# Substitutions in a minibinder against a Gemmatimonadota peptidyl-prolyl cis-trans isomerase

Target isomerase: MQHTRVWRAGSGATCRTFPGLMRRVFSFLMFLGLAGVGGAAHGQRLELRTGARALGVELAPELGIDVDSLRPIGRGVWYRDVQVGNGELAAEGAAVAVHYVGMFADGSRFAATDRVPFTFVMGEGRVIAGWEDGIQGMRVGGRRQLLIPAFLAYGREGSGKIPPDTPLVFDITLVGRR

Starting binder: MKLFMFWEQYDLEEVKKLSDEEIEEIKKEEANEAIEEIKKKGYEIVSISANLYPFEKDKPVVVAIDAKAKKVKR

This is the structural model for those sequences.
């Protein structure tokens, strides 16, 4: 029985190592990699990066978000409860229904629910990770503002109208749970 | 006050080779770079945090820096 552990997150992969390939590494290309300017220990740790450094974003005043009131949640989401709900908890595995407005840091909107709430199951990976982190602990009747870093949203690739490396602002009202 | 958010992606296989102390040094280096950029924009740091987020299959390793800062009035 082949023992292969595969995650159920959409791109599950199996890694196998073949022992014979290590000796066929490019001879002359390795030396081109060494032509760069070496740094101190500080510079060496920065060389472990795999991509361009993503710069931070400033929140436009038009968002009306009091930064002093923002608290961290999950893996780097920031939140503020506009209204604390008194209903059922949005726990892992629960089917929840929300109304939301999605905005960029400059205050412009890119998405919103209309009259019909958006429904999803907490923890199924069908929404951005920042939602699952940020909605955790909300109760039905609650309204929460979320500031979600790009790596918990659409990352370096972006999606549709959302550019690469773009943090997102959400105003979310939890209107139901099953 | 404004909240600045920075993040950098790291290679999982290389980070796995590092000690906890070396990981803390990476967080410090990322924070120092963020501090320099925030100051260059005319802000003074009020608070700053650095976190390394998790070694999960199919997800990149991320060092995230979050800083609250105020505009310098000079």
């Amino acid at each position: 029985m082949q023992h292969t552990r595969v995650w159920r997150a959409g791109s599950g992969a199996t890694c196998r190592t073949f022992p014979g390939l290590m000796r066929r590494v490019f001879s002359f290309l390795m030396f081109l990699g060494l032509a760069g300017v070496g740094g101190a220990a500080h510079g060496q740790r920065l060389e472990l990066r795999t991509g361009a450094r993503a710069l931070g974003v400033e929140l436009a005043p038009e968002l009306g978000i009091d930064v002093d009131s923002l608290r961290p949640i999950g893996r780097g989401v920031w939140y503020r409860d506009v209204q604390v709900g008194n209903g059922e908890l949005a726990a892992e595995g629960a089917a929840v229904a929300v109304h939301y407005v999605g905005m960029f840091a400059d205050g412009s909107r890119f998405a919103a629910t209309d009259r019909v709430p958006f429904t999803f199951v907490m923890g199924e990976g069908r929404v951005i990770a920042g939602w699952e982190d940020g909605i955790q602990g909300m109760r039905v009747g609650g309204r929460r503002q979320l500031l979600i870093p790009a790596f918990l949203a659409y990352g370096r690739e972006g999606s549709g109208k959302i550019p690469p490396d773009t943090p997102l602002v959400f105003d979310i009202t939890l209107v139901g749970r099953r | 006050m404004k909240l600045f958010m920075f993040w950098e992606q790291y290679d999982l296989e290389e980070v796995k080779k590092l000690s906890d102390e070396e990981i803390e040094e990476i967080k410090k280096e990322e924070a120092n770079e963020a501090i320099e950029e925030i100051k260059k924009k005319g802000y003074e740091i009020v608070s700053i945090s650095a976190n390394l987020y998790p070694f999960e299959k199919d997800k990149p390793v991320v060092v995230a820096i979050d800083a609250k800062a105020k505009k310098v009035k000079r």

All structures and outcomes here come from computation, so they are predictions and not measurements.

## Met1→Glu + Val62→Ala

Q: What does Met1→Glu + Val62→Ala do to the starting binder?

A: Predicted binding is reduced. The binder's Met1 lies against the target's Asp68, so glutamate there brings like charges together. Ala62 still meets the target's Phe151, but with less hydrophobic surface than valine. Either could contribute, as could hydrogen bonds lost to the target's Leu48 and Glu58 as the binder moves.

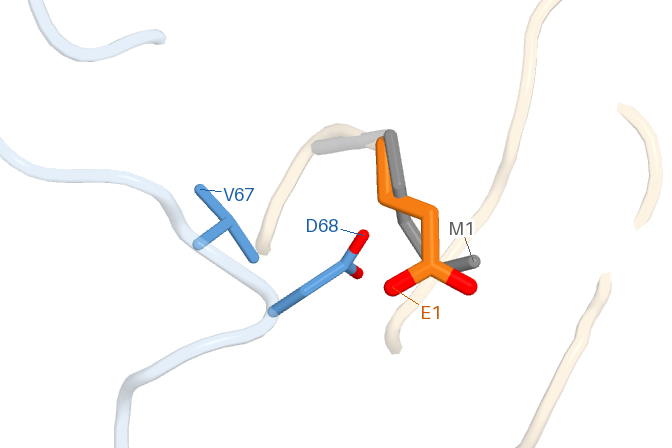
Met1→Glu beside the target's Val67 and Asp68, with the old side chain gray, the new one orange and target residues blue. Only one of the repeated predictions is pictured each time, with dashes for its possible hydrogen bonds; only those that persist from model to model count as bonds in the text.

## Glu8→Phe + Tyr10→Glu

Q: How does Glu8→Phe + Tyr10→Glu compare with the starting design?

A: It is predicted to be neutral. The binder's Glu8 has a salt bridge to the target's Arg49 and hydrogen bonds to its backbone at Arg53 and Ala54, whereas Phe8 only grazes Arg53. Glu10 gives up the tyrosine's contacts with the target's Leu48 and Arg49. These losses do not explain the even result, and the starting design stays.

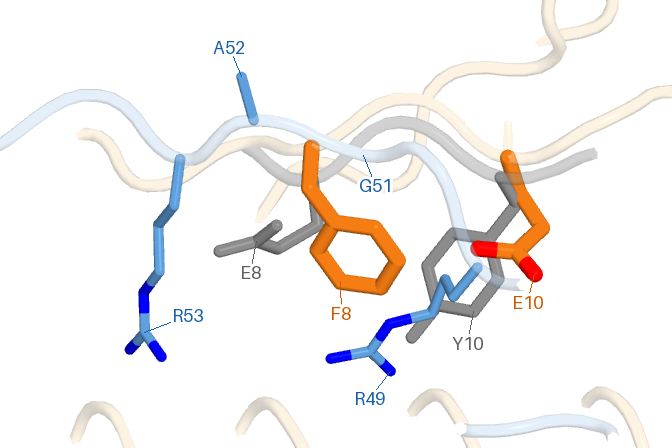
Glu8→Phe + Tyr10→Glu near the target's Arg49 and Arg53.

## Glu33→Asp + Asp66→Glu

Q: What happens with Glu33→Asp + Asp66→Glu?

A: The pair is computed to be unfavorable. On the binder's second helix, the shorter Asp33 bridges to the target's Arg45 and Arg49 instead of Arg49 and Arg53. On its third strand, the longer Glu66 still touches the target's Trp78 but loses the hydrogen bond to it. Both charges are preserved, which suggests that reach matters at one or both sites.

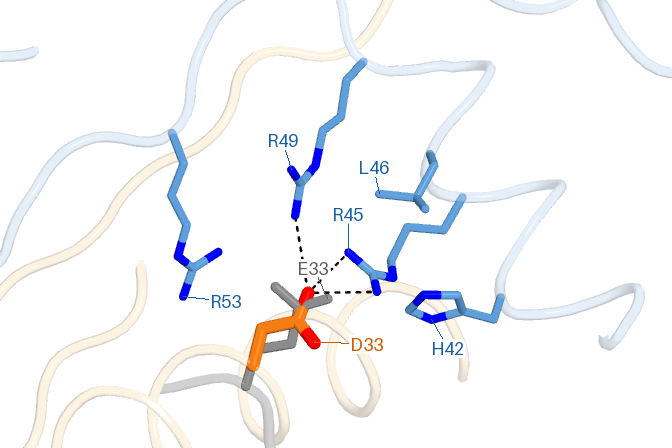
Glu33→Asp among the target's Arg45, Arg49 and Arg53.

## Leu52→Ala + Pro60→Val

Q: What is the effect of Leu52→Ala + Pro60→Val?

A: Predicted affinity is much higher, and this variant becomes the best design so far. The contacts explain little: binder position 52 has no lasting contact before or after, and Val60 only brushes the target's Thr50. Valine suits a strand better than proline, which lacks a backbone NH, so the binder's sheet may be better formed. Neither substitution is tested alone.

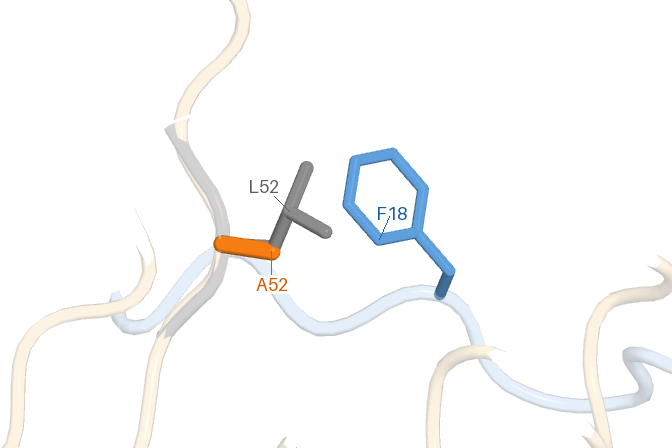
Leu52→Ala with the target's Phe18.

## Trp7→Tyr + Ala64→Gln

Q: With Ala52 and Val60 carried forward, how does Trp7→Tyr + Ala64→Gln fare?

A: It is predicted to be strongly deleterious. The binder's Trp7 rests against the target's Ala54, Ala150 and Phe151; tyrosine keeps only Phe151 and adds a hydrogen bond to Asp165. Gln64 also stays against the target's Phe151 and bonds to the backbone of Gly76. The new polar bonds apparently cannot make up for disturbing a hydrophobic patch.

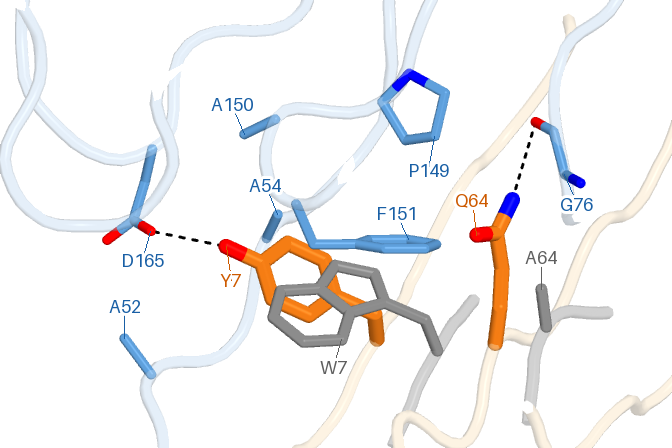
Trp7→Tyr + Ala64→Gln around the target's Gly76, Phe151 and Asp165.

## Ser19→Asp + Asn51→Val

Q: What comes of Ser19→Asp + Asn51→Val?

A: Predicted binding is lower than for the best design so far. Neither binder position, one in a loop and one in the second strand, engages the target before or after. The binder shifts, its Lys2 leaving the target's Glu58 and its Phe6 reaching Leu55, but the contacts offer no clear cause.

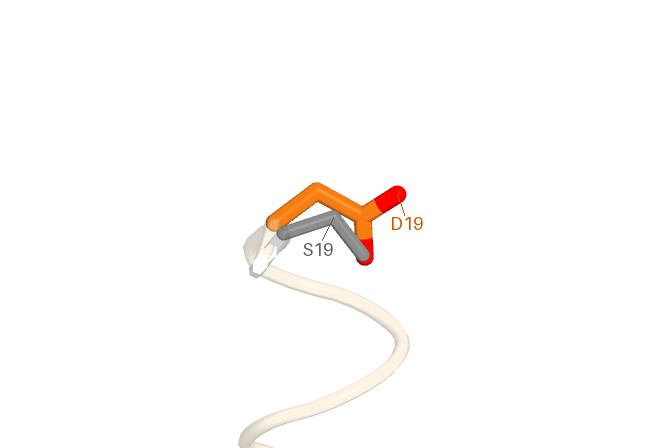
Ser19→Asp, with no target residue near enough to be drawn.

## Asp66→Arg + Lys68→Arg

Q: How does the third strand respond to Asp66→Arg + Lys68→Arg?

A: The change is computed to be highly unfavorable. The binder's Arg66 spreads over the target's Pro72, Gly76 and Trp78 and bonds to the Gly74 backbone, but loses aspartate's hydrogen bond to Trp78. The binder's Lys68 bonds to the target backbone at Val67 and Leu70, while arginine keeps only the Leu70 bond. As with Glu66, a longer side chain may fit poorly beside the target's Trp78.

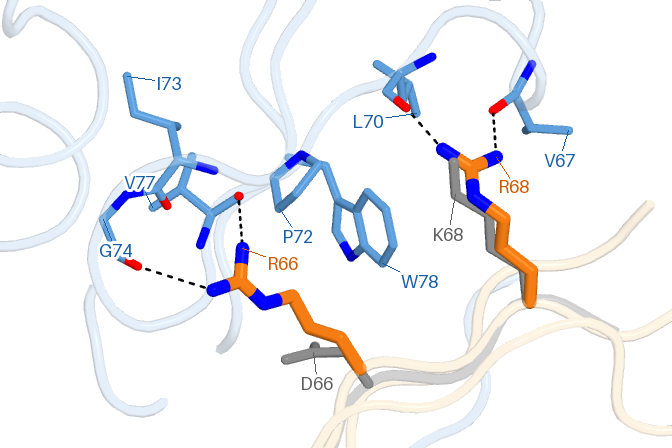
Asp66→Arg + Lys68→Arg near the target's Val67, Leu70, Gly74 and Trp78.

## Leu3→Glu + Glu33→Met

Q: What follows from Leu3→Glu + Glu33→Met?

A: Predicted affinity is far lower, and the variant cannot be placed reliably on the target, so its contacts are unknown. The binder's Leu3 normally nestles against the target's Val67, Trp78 and Leu147, where a charge would probably be costly. Methionine also cannot form the salt bridges that the binder's Glu33 makes with the target's Arg49 and Arg53.

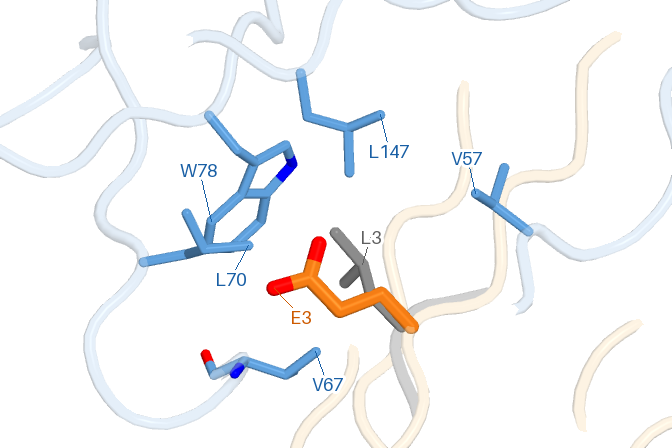
Leu3→Glu laid onto the earlier design's pose, near the target's Val67, Trp78 and Leu147.

## Lys17→Glu + Ile48→Lys

Q: What does Lys17→Glu + Ile48→Lys do?

A: Predicted binding is improved, making this the best design so far. Neither binder position holds a consistent contact with the target before or after. Effects on the binder's fold or charge distribution are possible, but the contacts do not account for the gain.

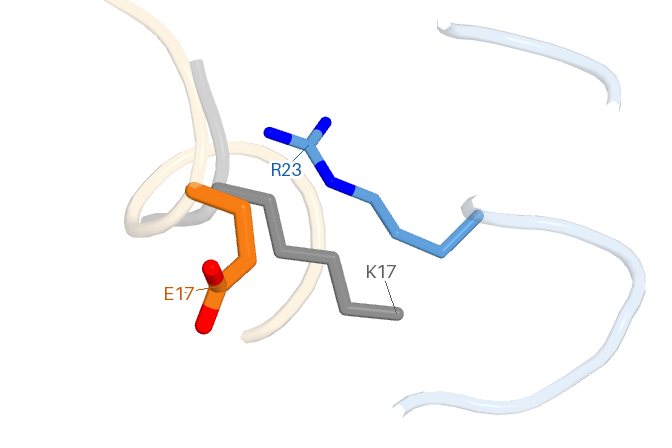
Lys17→Glu with the target's Arg23.

## Lys2→Arg + Glu22→Asp

Q: With Glu17 and Lys48 also in place, how does Lys2→Arg + Glu22→Asp compare?

A: Predicted binding is essentially unchanged. The binder's Arg2 turns a simple contact with the target's Glu58 into a salt bridge. Asp22 pairs with the target's Arg45, where glutamate only skims Met30. Exposed salt bridges compete with water, which may be why these add little, and the pair is not kept.

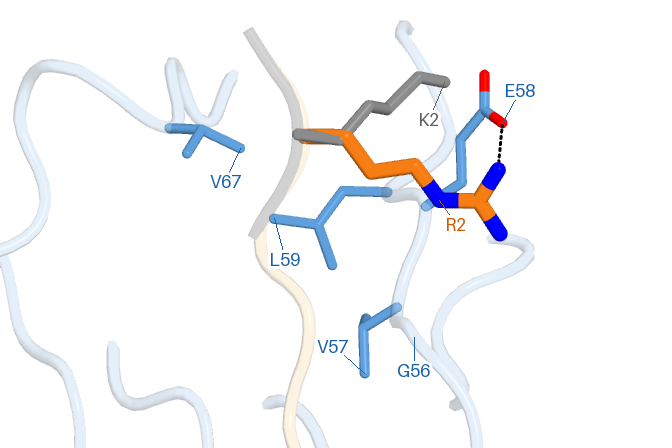
Lys2→Arg beside the target's Glu58.

## Leu18→Ile + Glu22→Arg

Q: What is the result of Leu18→Ile + Glu22→Arg?

A: It is predicted to be deleterious. The binder's loop residue 18 trades a faint contact with the target's Phe26 for a backbone hydrogen bond with the target's Trp7. Arg22 finds no regular partner, and the binder's Glu8 no longer lies against the target's Arg49. A positive charge may suit this arginine-rich region poorly, though the cause is uncertain.

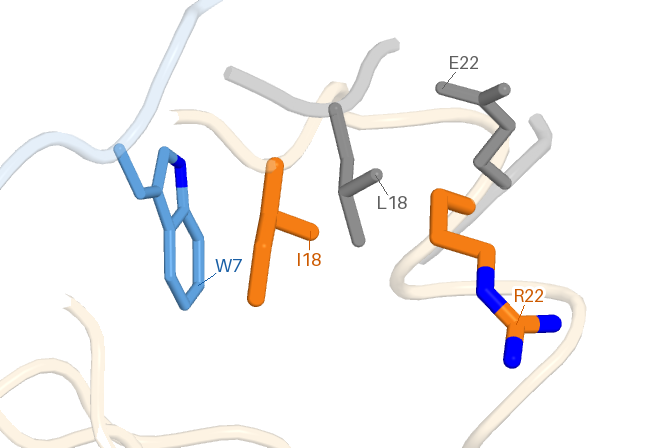
Leu18→Ile + Glu22→Arg with the target's Trp7.

## Met5→Leu + Trp7→Ile

Q: How does the first strand respond to Met5→Leu + Trp7→Ile?

A: Predicted binding is sharply reduced. The binder's Met5 reaches the target's Val57, Leu147 and Pro149, but leucine reaches only Pro149. The binder's Trp7, now against the target's Phe151, Gly155 and Arg156, gives way to an isoleucine touching only Phe151. Both replacements are hydrophobic, so size and shape probably matter too.

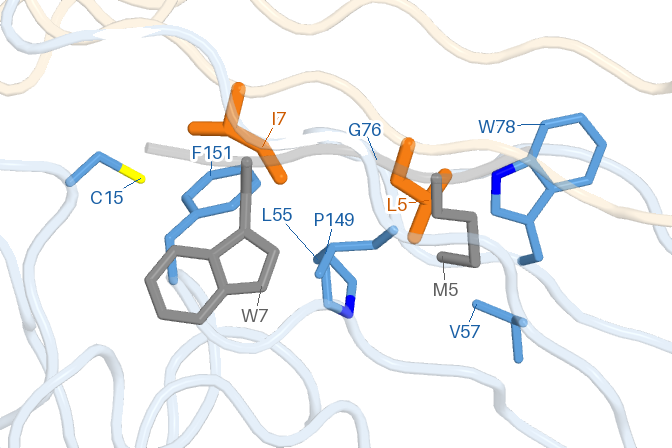
Met5→Leu + Trp7→Ile near the target's Val57, Pro149 and Phe151.

## Phe4→Glu + Glu29→Phe

Q: What happens with Phe4→Glu + Glu29→Phe?

A: Predicted affinity falls steeply. The binder's Phe4 covers the target's Gly56, which glutamate hardly reaches. Phe29 settles against the target's Leu48, replacing glutamate's light contacts along His42 to Leu46. In the altered pose the binder's Glu30 and Glu33 lose their bridges to the target's Arg53, and new bridges elsewhere apparently do not compensate.

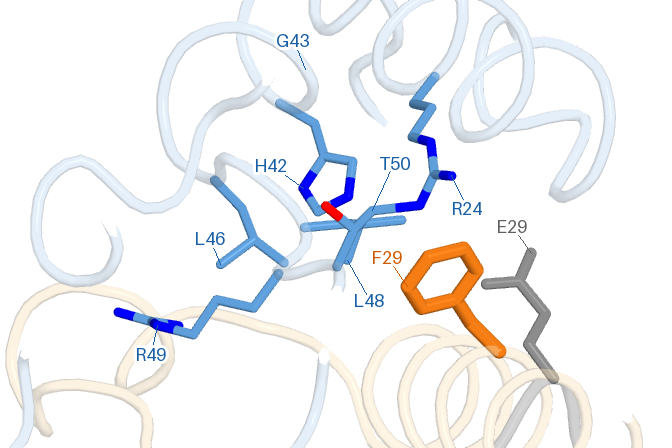
Glu29→Phe near the target's Leu46, Leu48 and Arg49.

## Met5→Trp + Glu30→Asp

Q: How does Met5→Trp + Glu30→Asp fare?

A: The pair is predicted to be neutral and is not carried forward. The binder's Trp5 keeps methionine's contacts, extends to the target's Trp78, Ile148 and Pro167, and forms a backbone hydrogen bond with Leu55. The shorter Asp30 loses the salt bridges to the target's Arg49 and Arg53. A gain and a loss may cancel, or both may be minor.

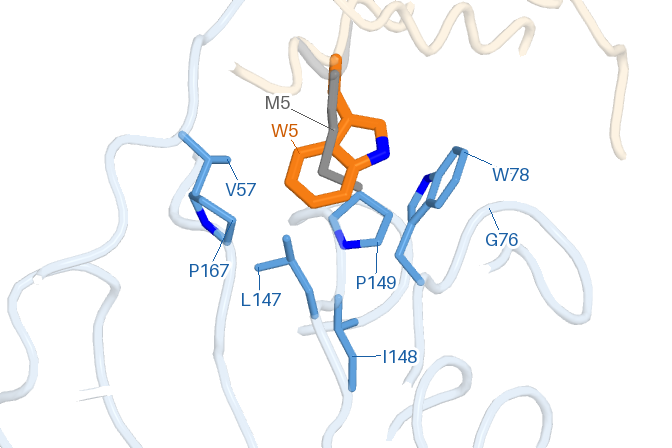
Met5→Trp among the target's Val57, Trp78, Leu147 and Pro149.

## Trp7→Arg + Ile26→Thr

Q: What is the effect of Trp7→Arg + Ile26→Thr?

A: It is computed to be unfavorable. The binder's Arg7 touches the target's Pro149 instead of Phe151, Gly155 and Arg156, and the binder's Tyr53 and Ala64 also leave Phe151. Binder position 26 stays clear of the target either way. Losing the broad indole ring is the likelier cause, consistent with the Tyr7 and Ile7 variants.

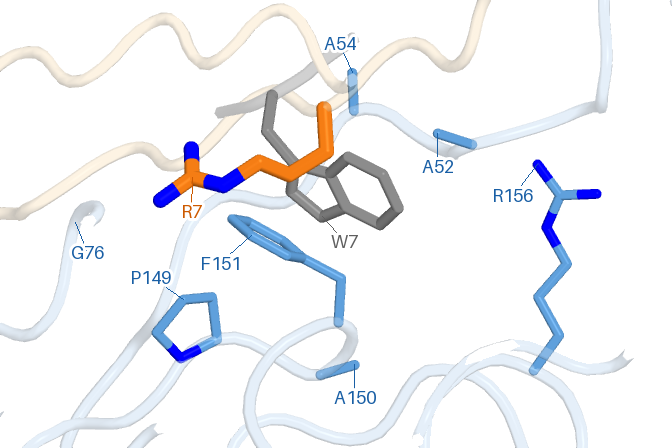
Trp7→Arg near the target's Pro149, Phe151 and Arg156.

## Glu14→Arg + Glu22→Thr

Q: What comes of Glu14→Arg + Glu22→Thr?

A: Predicted affinity is about the same, so the pair is not adopted. The binder's Arg14 leans on the target's Leu48, where glutamate only grazes Arg23. Position 22 swaps a slight contact with the target's Met30 for one with Gln44. Both sites seem peripheral.

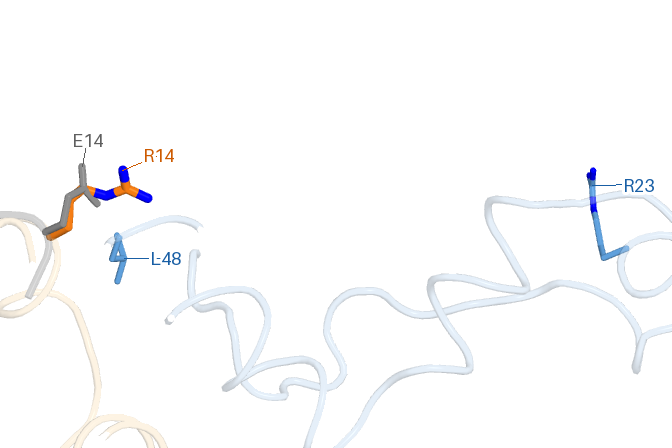
Glu14→Arg with the target's Arg23 and Leu48.

## The resulting design

The best design overall carries Lys17→Glu + Ile48→Lys + Leu52→Ala + Pro60→Val. Its predicted binding is far better than the starting binder's, and its interface is modelled with confidence.

Final binder: MKLFMFWEQYDLEEVKELSDEEIEEIKKEEANEAIEEIKKKGYEIVSKSANAYPFEKDKVVVVAIDAKAKKVKR

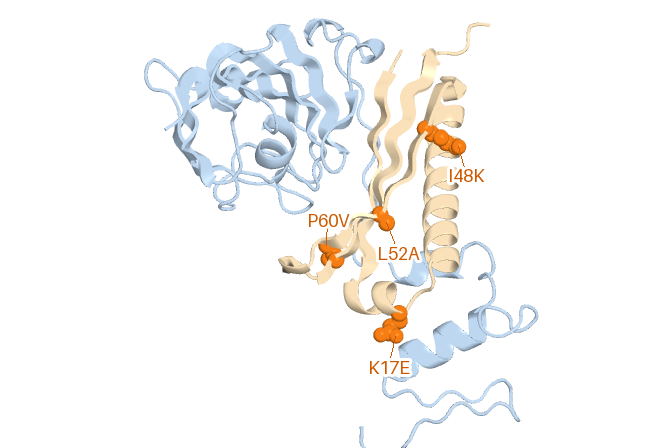
The final complex, with the target pale blue, the binder pale orange and side chains that differ from the start as orange spheres.

## What this target wants from a binder

The predictions favor a hydrophobic first strand on the binder: Leu3 against the target's Val67 and Trp78, Phe4 over Gly56, a long or large residue at position 5 reaching Val57, Leu147 and Pro149, and Trp7 beside Phe151. Every variant replacing Trp7 has lower predicted affinity, though each carries a second substitution. The binder's Tyr53, Phe55, Val62 and Ala64 also surround the target's Phe151.

Among polar contacts, the predictions favor keeping the binder's Asp66 and Lys68 near the target's Trp78, and a glutamate-rich helix, notably Glu33, facing the target's Arg49 and Arg53. They argue against acids at binder positions 1, 3 and 4, smaller residues at 7, and longer ones at 64 and 66.

Added salt bridges and hydrogen bonds do not by themselves raise predicted affinity. The retained substitutions hardly touch the target, which suggests preserving the contact residues while refining the fold that presents them.